The target here is the epsilon subunit of the F1 part of ATP synthase from Vampirovibrio, possibly only one domain of it. The binder is a single small protein of 65 residues. Every complex described below is a computed model, and every verdict on binding is a prediction drawn from such models, not a laboratory measurement.

Target sequence: MLLKIVTPERVVVETEVESFVGKTIDGMIGIQSRHIPLVTPLTVGIMSYTQNGQKYPLAVMGGLLSTDGKQVTVLTDAAELSREIDSVRATRAKERAEAELRQLSDRREIAQAQESLARALTRLKLVNGKKG

Starting binder sequence: MRIVAERRRPPAADLPPGSVPIKLPLGPGETMYVTFIPDADDPDPELRRAAARFIDRMARRARRR

Predicted starting complex, target first:
Amino acid sequence: MLLKIVTPERVVVETEVESFVGKTIDGMIGIQSRHIPLVTPLTVGIMSYTQNGQKYPLAVMGGLLSTDGKQVTVLTDAAELSREIDSVRATRAKERAEAELRQLSDRREIAQAQESLARALTRLKLVNGKKG
Amino acid sequence: MRIVAERRRPPAADLPPGSVPIKLPLGPGETMYVTFIPDADDPDPELRRAAARFIDRMARRARRR
Repeated sequence: MLLKIVTPERVVVETEVESFVGKTIDGMIGIQSRHIPLVTPLTVGIMSYTQNGQKYPLAVMGGLLSTDGKQVTVLTDAAELSREIDSVRATRAKERAEAELRQLSDRREIAQAQESLARALTRLKLVNGKKG
Repeated sequence: MRIVAERRRPPAADLPPGSVPIKLPLGPGETMYVTFIPDADDPDPELRRAAARFIDRMARRARRR
């Protein structure tokens, strides 16, 4: 099945895959060929696709998944492969978000800082998960 | 509903009524078109509205680059 992962800046993935595993608020969802038609929101998390028997993890920063059983389209604010992650920048983003959460009292500002923290933690989990 | 991303603008004759292709300018000479295709029956209007808001935000972000 054809997988397309698209951000406002680029097409991150456009290739034939055996499966895609995404993260939703209800847990992980697996998509293979001939899956029933579905649209669902995605959360921030590590997702993956399988190609030639190999699993390729990536960080996906929320968005939408749509499938018709022949194609899977993922629209997301950002998606990054492990090799694309700058761990120093992700660590600094984590520390900034943590510092903001200690100071902020406005609910909207807190929610924004919590989202930034989730994105940074997801990036760090992906790059550290390569350690074997 | 369906969300389709494709590199060519879909011809208007191929789009069901209510479908709106949204241009994502990815760079010089590179464009992706995202089309939100509603179902005749809309079983989840909250998901439809959330998807529309997300796609609109995505398009605004692409234009600001």

The starting binder lies against target strands and the loops beside them, using three strands and a helix of its own. On its first strand, binder Ile3 packs on target Ser66 and Leu75 and makes a backbone hydrogen bond to Ser66, while the backbone of Ala5 bonds to target Lys4. Met32 and Val34, on the third strand, cover target Val6 and Leu75. The helix brings a nonpolar row: Leu47 on target Val39 and Pro41, Ala51 on Leu64, Phe54 on Gly63, Leu64, Leu75 and Thr76, and Met58 on Val6, Thr7, Pro8 and Leu75. Charged residues work around this core. Binder Arg7 pairs with target Glu14, Arg57 with Asp77, and Arg61 with both Glu9 and Asp77. This design is the first running best.

The first mutant combines two changes, Leu26Met and Ala51Gly. In the running best, Leu26 on the second strand packs on target Glu9 and Arg10, and Ala51 on the helix packs on target Leu64. The pair is disfavored by the calculation, so the starting design stays. Met26 now packs on target Arg10 and Val11, while Gly51 has only a faint contact with Leu64. Met1 also loses its packing on Val39. Losing the small methyl group of Ala51 may cost some nonpolar contact, but the two changes cannot be judged separately.

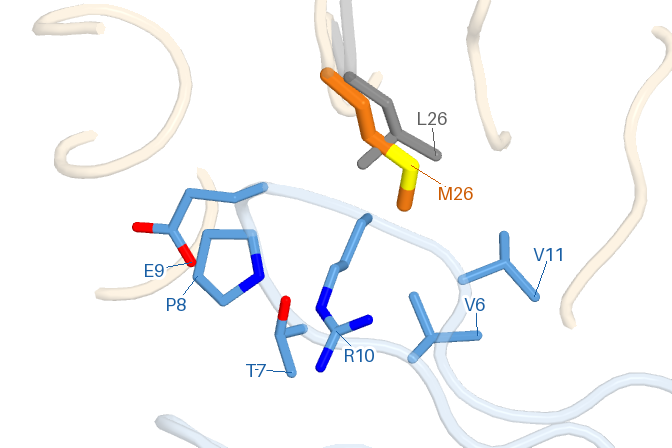
Leu26Met, with the old side chain in gray, the new one in orange and target residues Val6 to Val11 in blue. Here and below, any dashes link polar atoms that lie close in one sampled model; the text goes by what most predictions agree on, which may be fewer bonds.

The next mutant carries Arg2Glu and Leu24Glu. Arg2, on the first strand, lightly touches target Val39 and Ser66; Leu24, on the second, lightly touches Val6. Computed binding goes down, and the running best is unchanged. Glu2 now sits close to target Asp68, another negative charge, and Glu24 holds no lasting contact. Leu26 gains packing on Val6 but gives up Glu9. Repulsion between Glu2 and Asp68 probably contributes, though the share of each change is unknown.

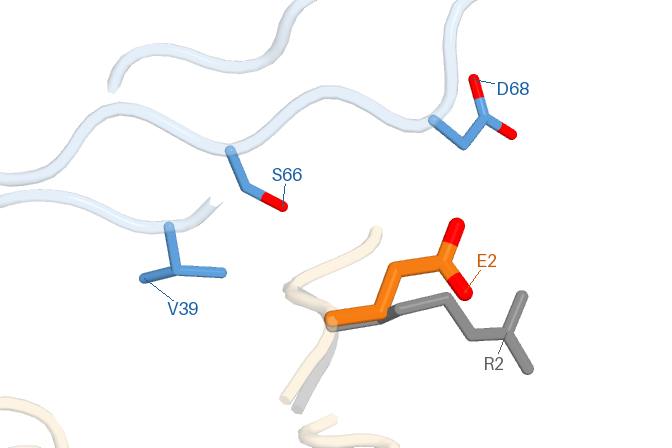
Arg2Glu beside target residues Val39, Ser66 and Asp68.

Met32Leu changes a third-strand residue whose side chain packs on target Val6. This mutant comes out behind in the prediction and is not carried forward. Leu32 still packs on Val6, and both side chains are nonpolar, so the contacts give no reason for the drop.

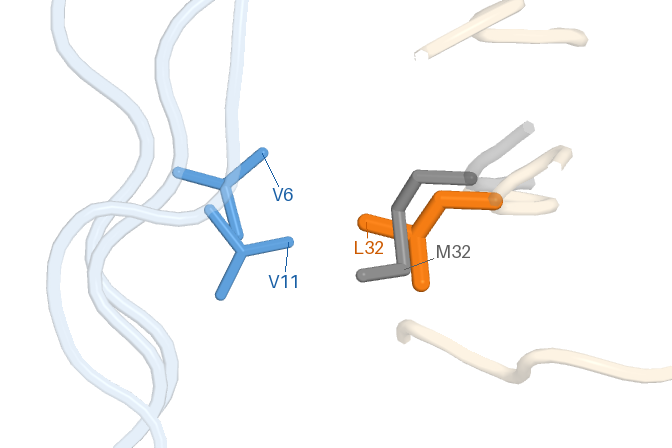
Met32Leu beside target residues Val6 and Val11.

Arg57Ile removes a helix residue that forms a salt bridge with target Asp77. Predicted binding stays about level, and the running best is kept. Ile57 only grazes Asp77. Elsewhere, Leu24 gains packing on target Pro8 and Phe36 on Leu75, while Met1, Ala51 and Ile55 lose contacts with Val39, Leu64 and Leu75 respectively. The salt bridge is probably not decisive here, or its loss is offset by the other shifts.

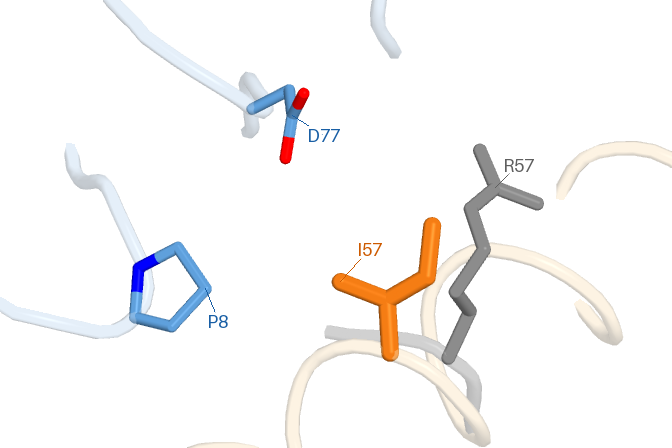
Arg57Ile beside target residues Pro8 and Asp77.

Met1Ile alters the first residue of the binder, which packs on target Val39. The mutant is expected to reduce affinity, so the starting design still stands. The model gives no complex reliable enough to read new contacts from. Methionine and isoleucine are both nonpolar, so polarity alone does not account for the result; the longer, more flexible methionine may simply suit this spot better.

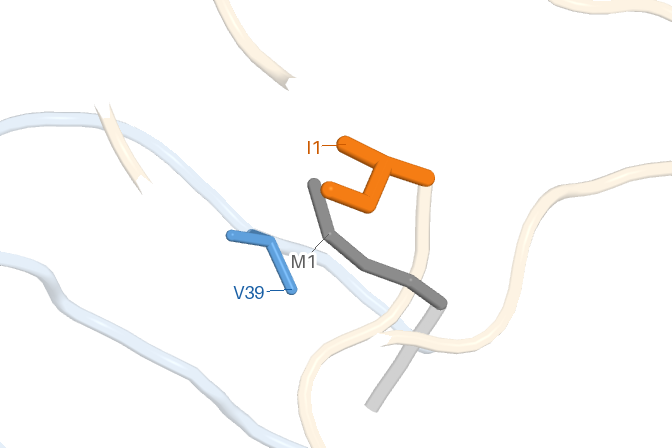
Met1Ile beside target residue Val39.

Another double mutant joins Pro28Arg to Arg65Leu. Pro28 lies in a loop and has no lasting target contact. Arg65, in the loop after the helix, packs on target Glu9, and its side chain hydrogen-bonds to the backbone of Pro8 and Glu9. The pair is favored by the calculation and becomes the running best. Leu65 packs on Pro8 and Glu9, Arg28 comes near the like-charged target Arg10, and the backbone of Gly27 gains a hydrogen bond with the backbone of Glu9. A nonpolar leucine plausibly suits Pro8, but the gain belongs to the pair.

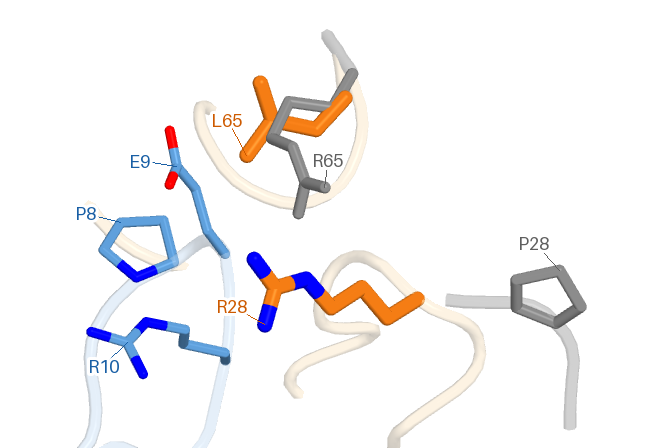
Arg65Leu and Pro28Arg beside target residues Pro8, Glu9 and Arg10.

From this new background, Gly29Asp places a charged side chain in the same loop, where Gly29 has no lasting target contact. Predicted binding is weaker, and the change is dropped. Asp29 does not reach the target either, and Arg28 moves out of its close approach to target Arg10. Easing that like-charge contact would not be expected to hurt, so the contacts leave the result unexplained.

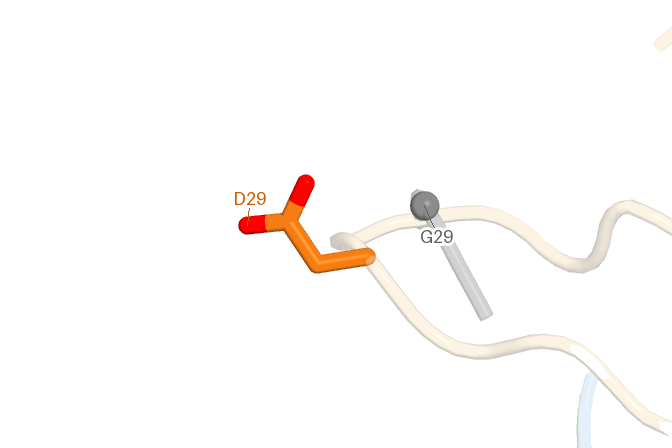
Gly29Asp, where no target residue is close enough to be drawn.

Ser19Thr is a small change in another binder loop, again at a residue without steady target contact. The mutant comes out ahead in the prediction and becomes the running best. Thr19 makes no lasting contact of its own, but binder Arg2 now forms a salt bridge with target Asp68. That pairing of opposite charges may help, although nothing in the contacts shows how residue 19 brings it about.

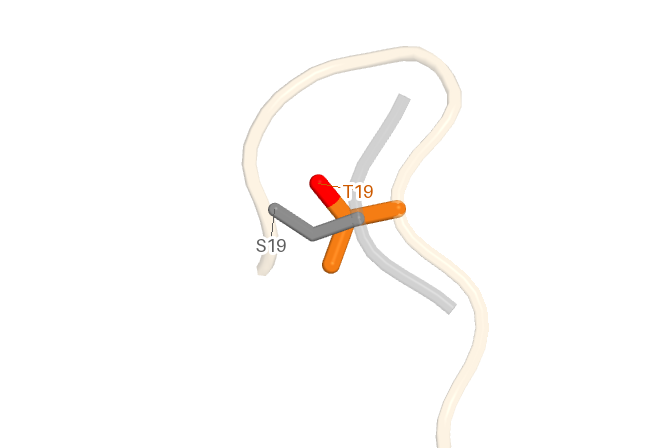
Ser19Thr, where no target residue is close enough to be drawn.

Phe36Ile replaces an aromatic residue on the third strand that has no steady contact with the target at this stage. Computed binding goes up, and the mutant is carried forward as the running best. Ile36 stays clear of the target as well. Phe54 gains packing on target Asp77, but Gly27 loses a backbone hydrogen bond with Pro8, Ile55 loses Leu64, and Arg57 loses its salt bridge with Asp77. With more contacts lost than gained, the list does not explain the improvement; a smaller side chain may let the binder itself settle differently.

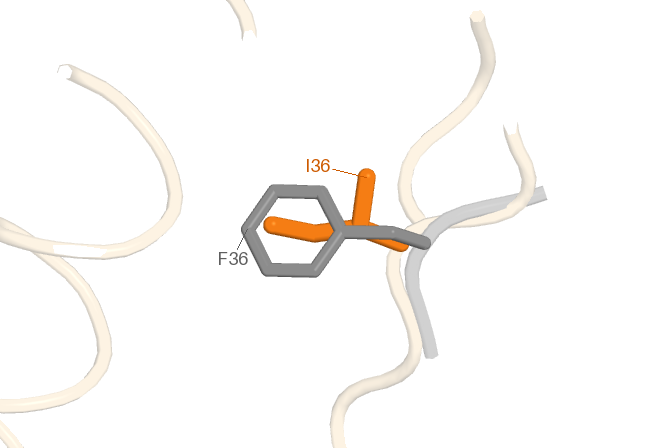
Phe36Ile, where no target residue is close enough to be drawn.

Ala62Met enlarges a helix residue that packs on target Pro8. This mutant is strongly disfavored by the calculation, and the running best remains. Met62 still packs on Pro8, and Gly27 regains a backbone hydrogen bond with that residue, but Phe54 loses Asp77 and Leu65 loses Glu9. The longer side chain probably crowds a place that suits a small one, pushing neighboring contacts away.

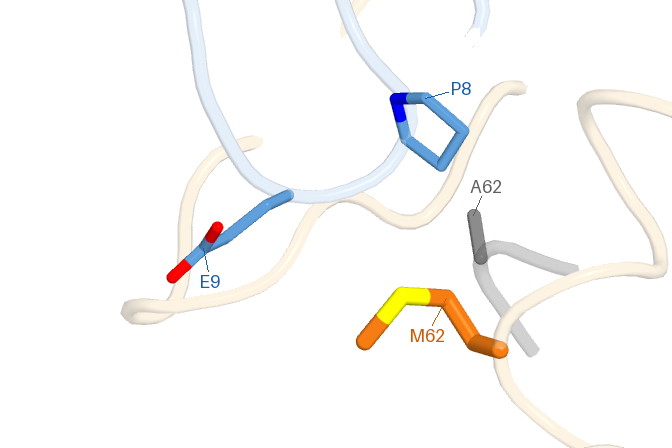
Ala62Met beside target residues Pro8 and Glu9.

Glu6Asp shortens a first-strand side chain that lightly touches target Lys4. The calculation sees no real difference, and the change is not kept. Asp6 touches Lys4 just as lightly, while Arg57 recovers its salt bridge with Asp77. Both acids carry the negative charge that suits a lysine, which may be why the swap is tolerated. The recovered salt bridge brings no visible benefit.

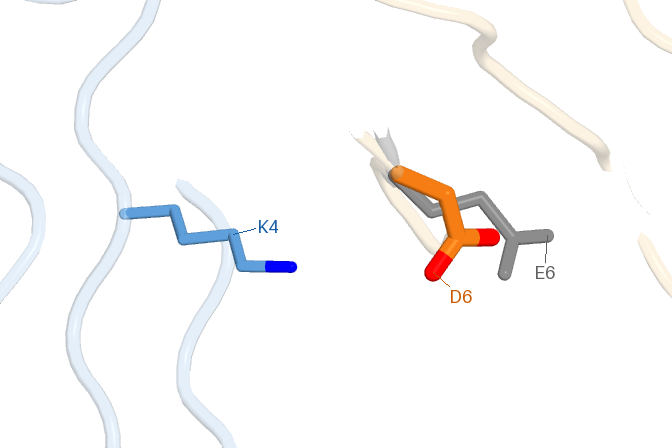
Glu6Asp beside target residue Lys4.

Leu26Asn returns to the second strand, where Leu26 now packs on target Pro8 and Arg10. The mutant is expected to reduce affinity, and Leu26 is retained. Asn26 makes only light contact with Pro8, Glu9 and Arg10. Its side chain is polar and offers less nonpolar surface, which likely weakens the packing.

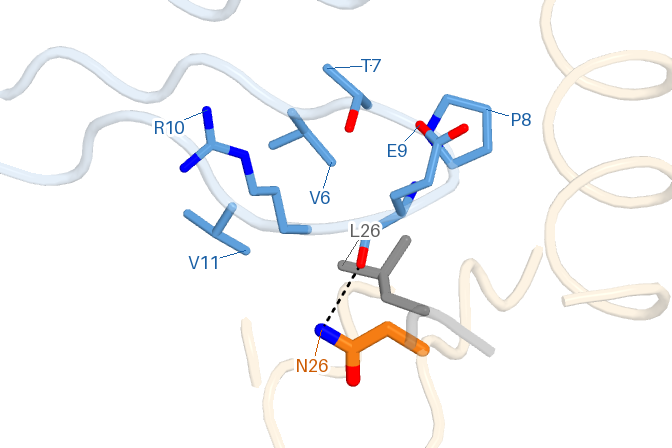
Leu26Asn beside target residues Val6 to Val11.

Ile3Asp puts a negative charge on the first strand in place of a residue that packs on target Val39 and Ser66 and whose backbone hydrogen-bonds to Ser66. Computed binding falls heavily, and the running best is untouched. No trustworthy complex emerges from the model, so new contacts cannot be described. A charged side chain is a poor replacement for a nonpolar one beside Val39, and this probably underlies much of the loss.

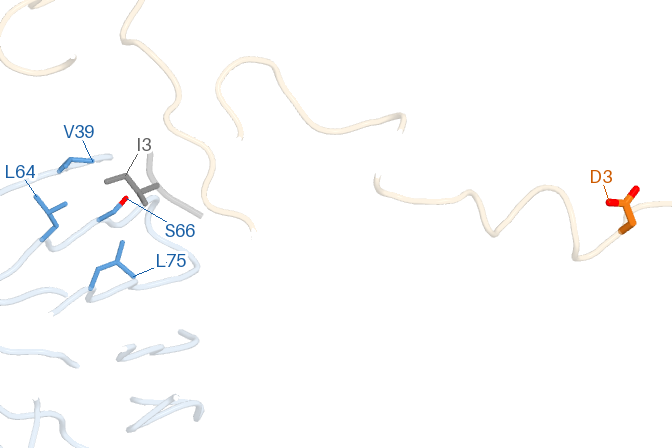
Ile3Asp, with the mutant laid onto the earlier design's pose, beside target residues Val39, Leu64, Ser66 and Leu75.

Arg28Ala revisits the loop position where arginine arrived together with Leu65. In the running best, Arg28 has no lasting target contact. The mutant comes out level in the prediction, so arginine stays by default. Ala28 makes no steady contact either. In this background, then, the charge at residue 28 seems to matter little, which leans toward Leu65 as the more useful half of the earlier pair without proving it.

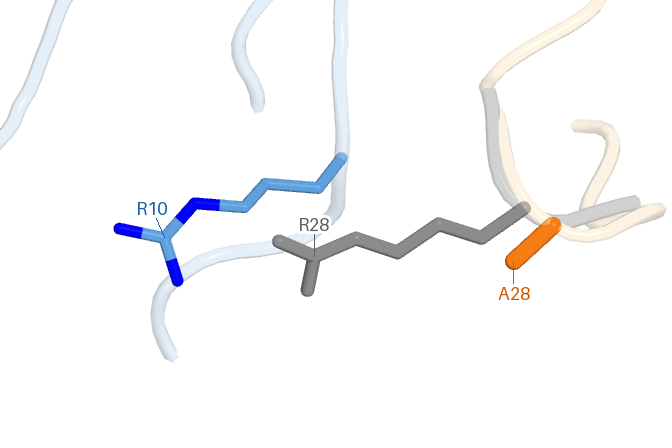
Arg28Ala beside target residue Arg10.

Arg2Phe replaces a first-strand arginine that now only brushes target Val39, Ser66 and Asp68. Predicted binding is essentially unchanged, and the change is set aside. Phe2 packs on Pro37 and Asp68, while Ala51 loses Leu64 and Phe54 loses Asp77. The new aromatic packing may be balanced by those losses. Evidently a positive charge is not strictly needed at this position.

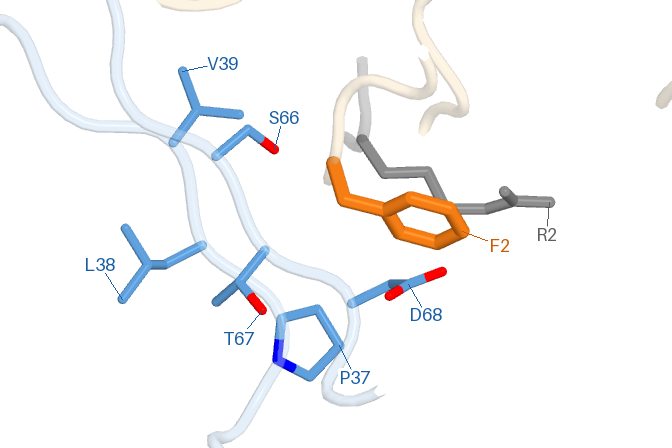
Arg2Phe beside target residues Pro37, Val39, Ser66 and Asp68.

Arg61His tests a helix residue that both packs on target Pro8 and forms a salt bridge with Asp77. The calculation rates the mutant on a par with the running best, which is kept. His61 still packs on Pro8 but does not pair with Asp77; instead, Arg57 takes up a salt bridge with that same acid. This substitution of one arginine for another may explain the even result.

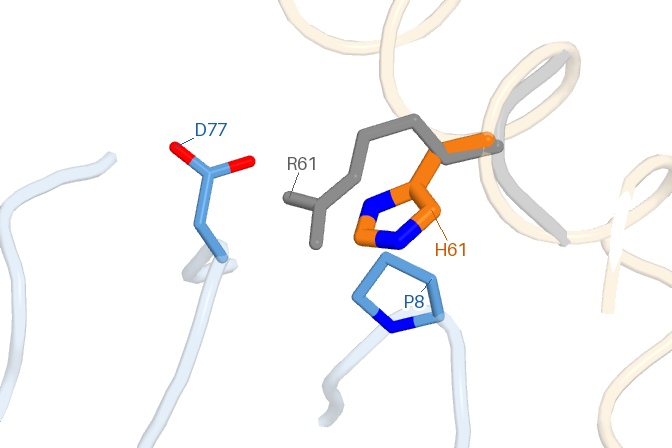
Arg61His beside target residues Pro8 and Asp77.

Arg61Lys keeps the positive charge at the same helix position, again starting from packing on Pro8 and a salt bridge with Asp77. It neither enhances nor reduces the expected affinity, and it is not adopted. Lys61 preserves both contacts, though Phe54 loses its packing on Asp77. Keeping the charge and the nonpolar part of the chain is the likely reason the change is tolerated.

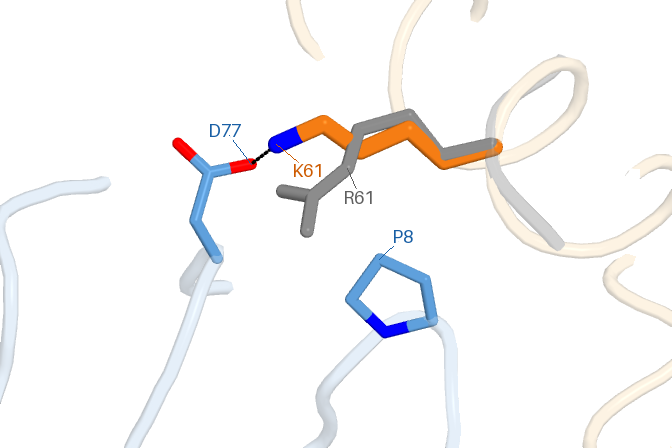
Arg61Lys beside target residues Pro8 and Asp77.

Leu26Pro changes the second-strand leucine that packs on target Pro8 and Arg10. The mutant falls behind in the prediction, so leucine remains. Pro26 has no lasting target contact, and neighboring Gly27 loses its backbone hydrogen bond with Glu9. Proline is nonpolar but smaller and more rigid than leucine, so lost reach and a disturbed strand may both play a part.

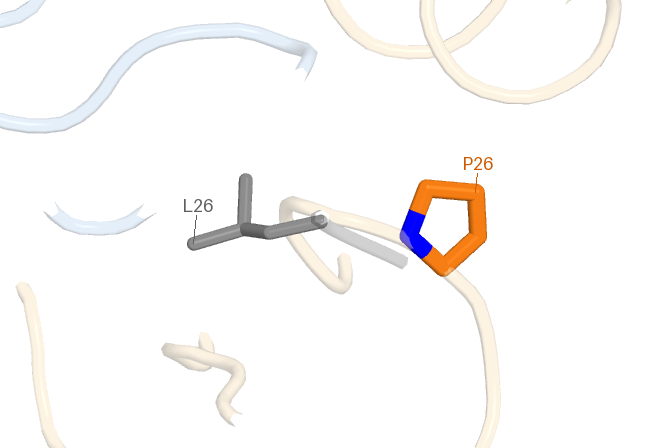
Leu26Pro, with the old binder laid onto the new pose, where no target residue is close enough to be drawn.

Arg7Ile removes the positive charge that forms a salt bridge with target Glu14. Predicted binding is weaker, and Arg7 is kept. Ile7 finds no lasting contact, Met32 gives up Val6, and Val34 gives up Leu75. An uncharged side chain cannot pair with Glu14, which probably accounts for part of the loss.

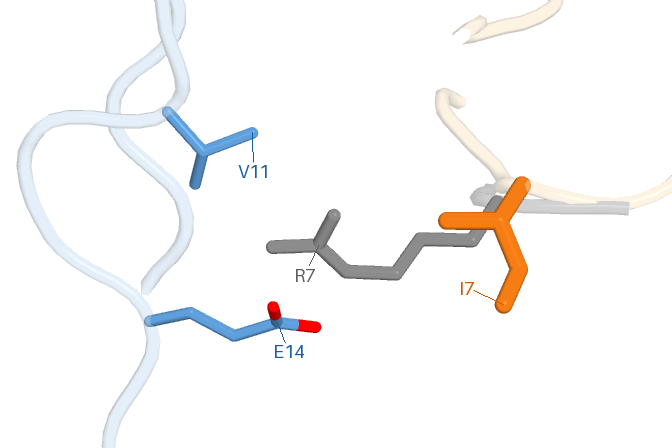
Arg7Ile beside target residues Val11 and Glu14.

The overall best is therefore the mutant that added Phe36Ile, which also carries Pro28Arg, Arg65Leu and Ser19Thr. It comes out far ahead of the starting design in the prediction, and its modeled interface is confident.

Final binder sequence: MRIVAERRRPPAADLPPGTVPIKLPLGRGETMYVTIIPDADDPDPELRRAAARFIDRMARRARRL

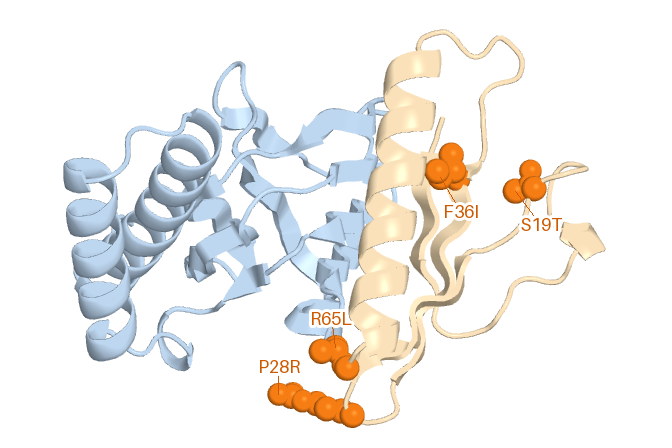
The whole final complex, with the target in pale blue, the binder in pale orange and the side chains that differ from the start as orange spheres.

Taken together, the predictions favor a binder that keeps a nonpolar core against this target and places charge selectively around it. Binder Ile3 should stay nonpolar next to target Val39 and keep its backbone bond to Ser66; aspartate there is among the most damaging changes. Met1 and Met32 are best left as methionine, since even isoleucine at the first and leucine at the second are disfavored, for reasons the contacts do not settle. Leu26 deserves the same care near Pro8 and Arg10. Asparagine and proline both do worse there, and methionine does worse in a pair that also changed Ala51.

On the helix, residue 62 should be small where it meets Pro8. Leu47, Phe54 and Met58 supply much of the modeled nonpolar contact, but they were never varied, so their importance is inferred from the contacts alone. Leucine at position 65 looks well suited to Pro8 and Glu9, with the reservation that it arrived alongside Arg28.

Among the charges, Arg7 opposite target Glu14 is the one to protect. The arginines facing Asp77 are more forgiving: position 57 accepts isoleucine in the starting design, and position 61 accepts histidine or lysine in the later one. Position 2 tolerates arginine or phenylalanine, but glutamate near Asp68 is best avoided, even though it was tried only together with Leu24Glu. Finally, Ser19Thr and Phe36Ile show that residues without steady target contact can still raise computed binding, while Gly29Asp shows that they can lower it. Such positions merit testing, but the interface contacts alone will not say which way they will go.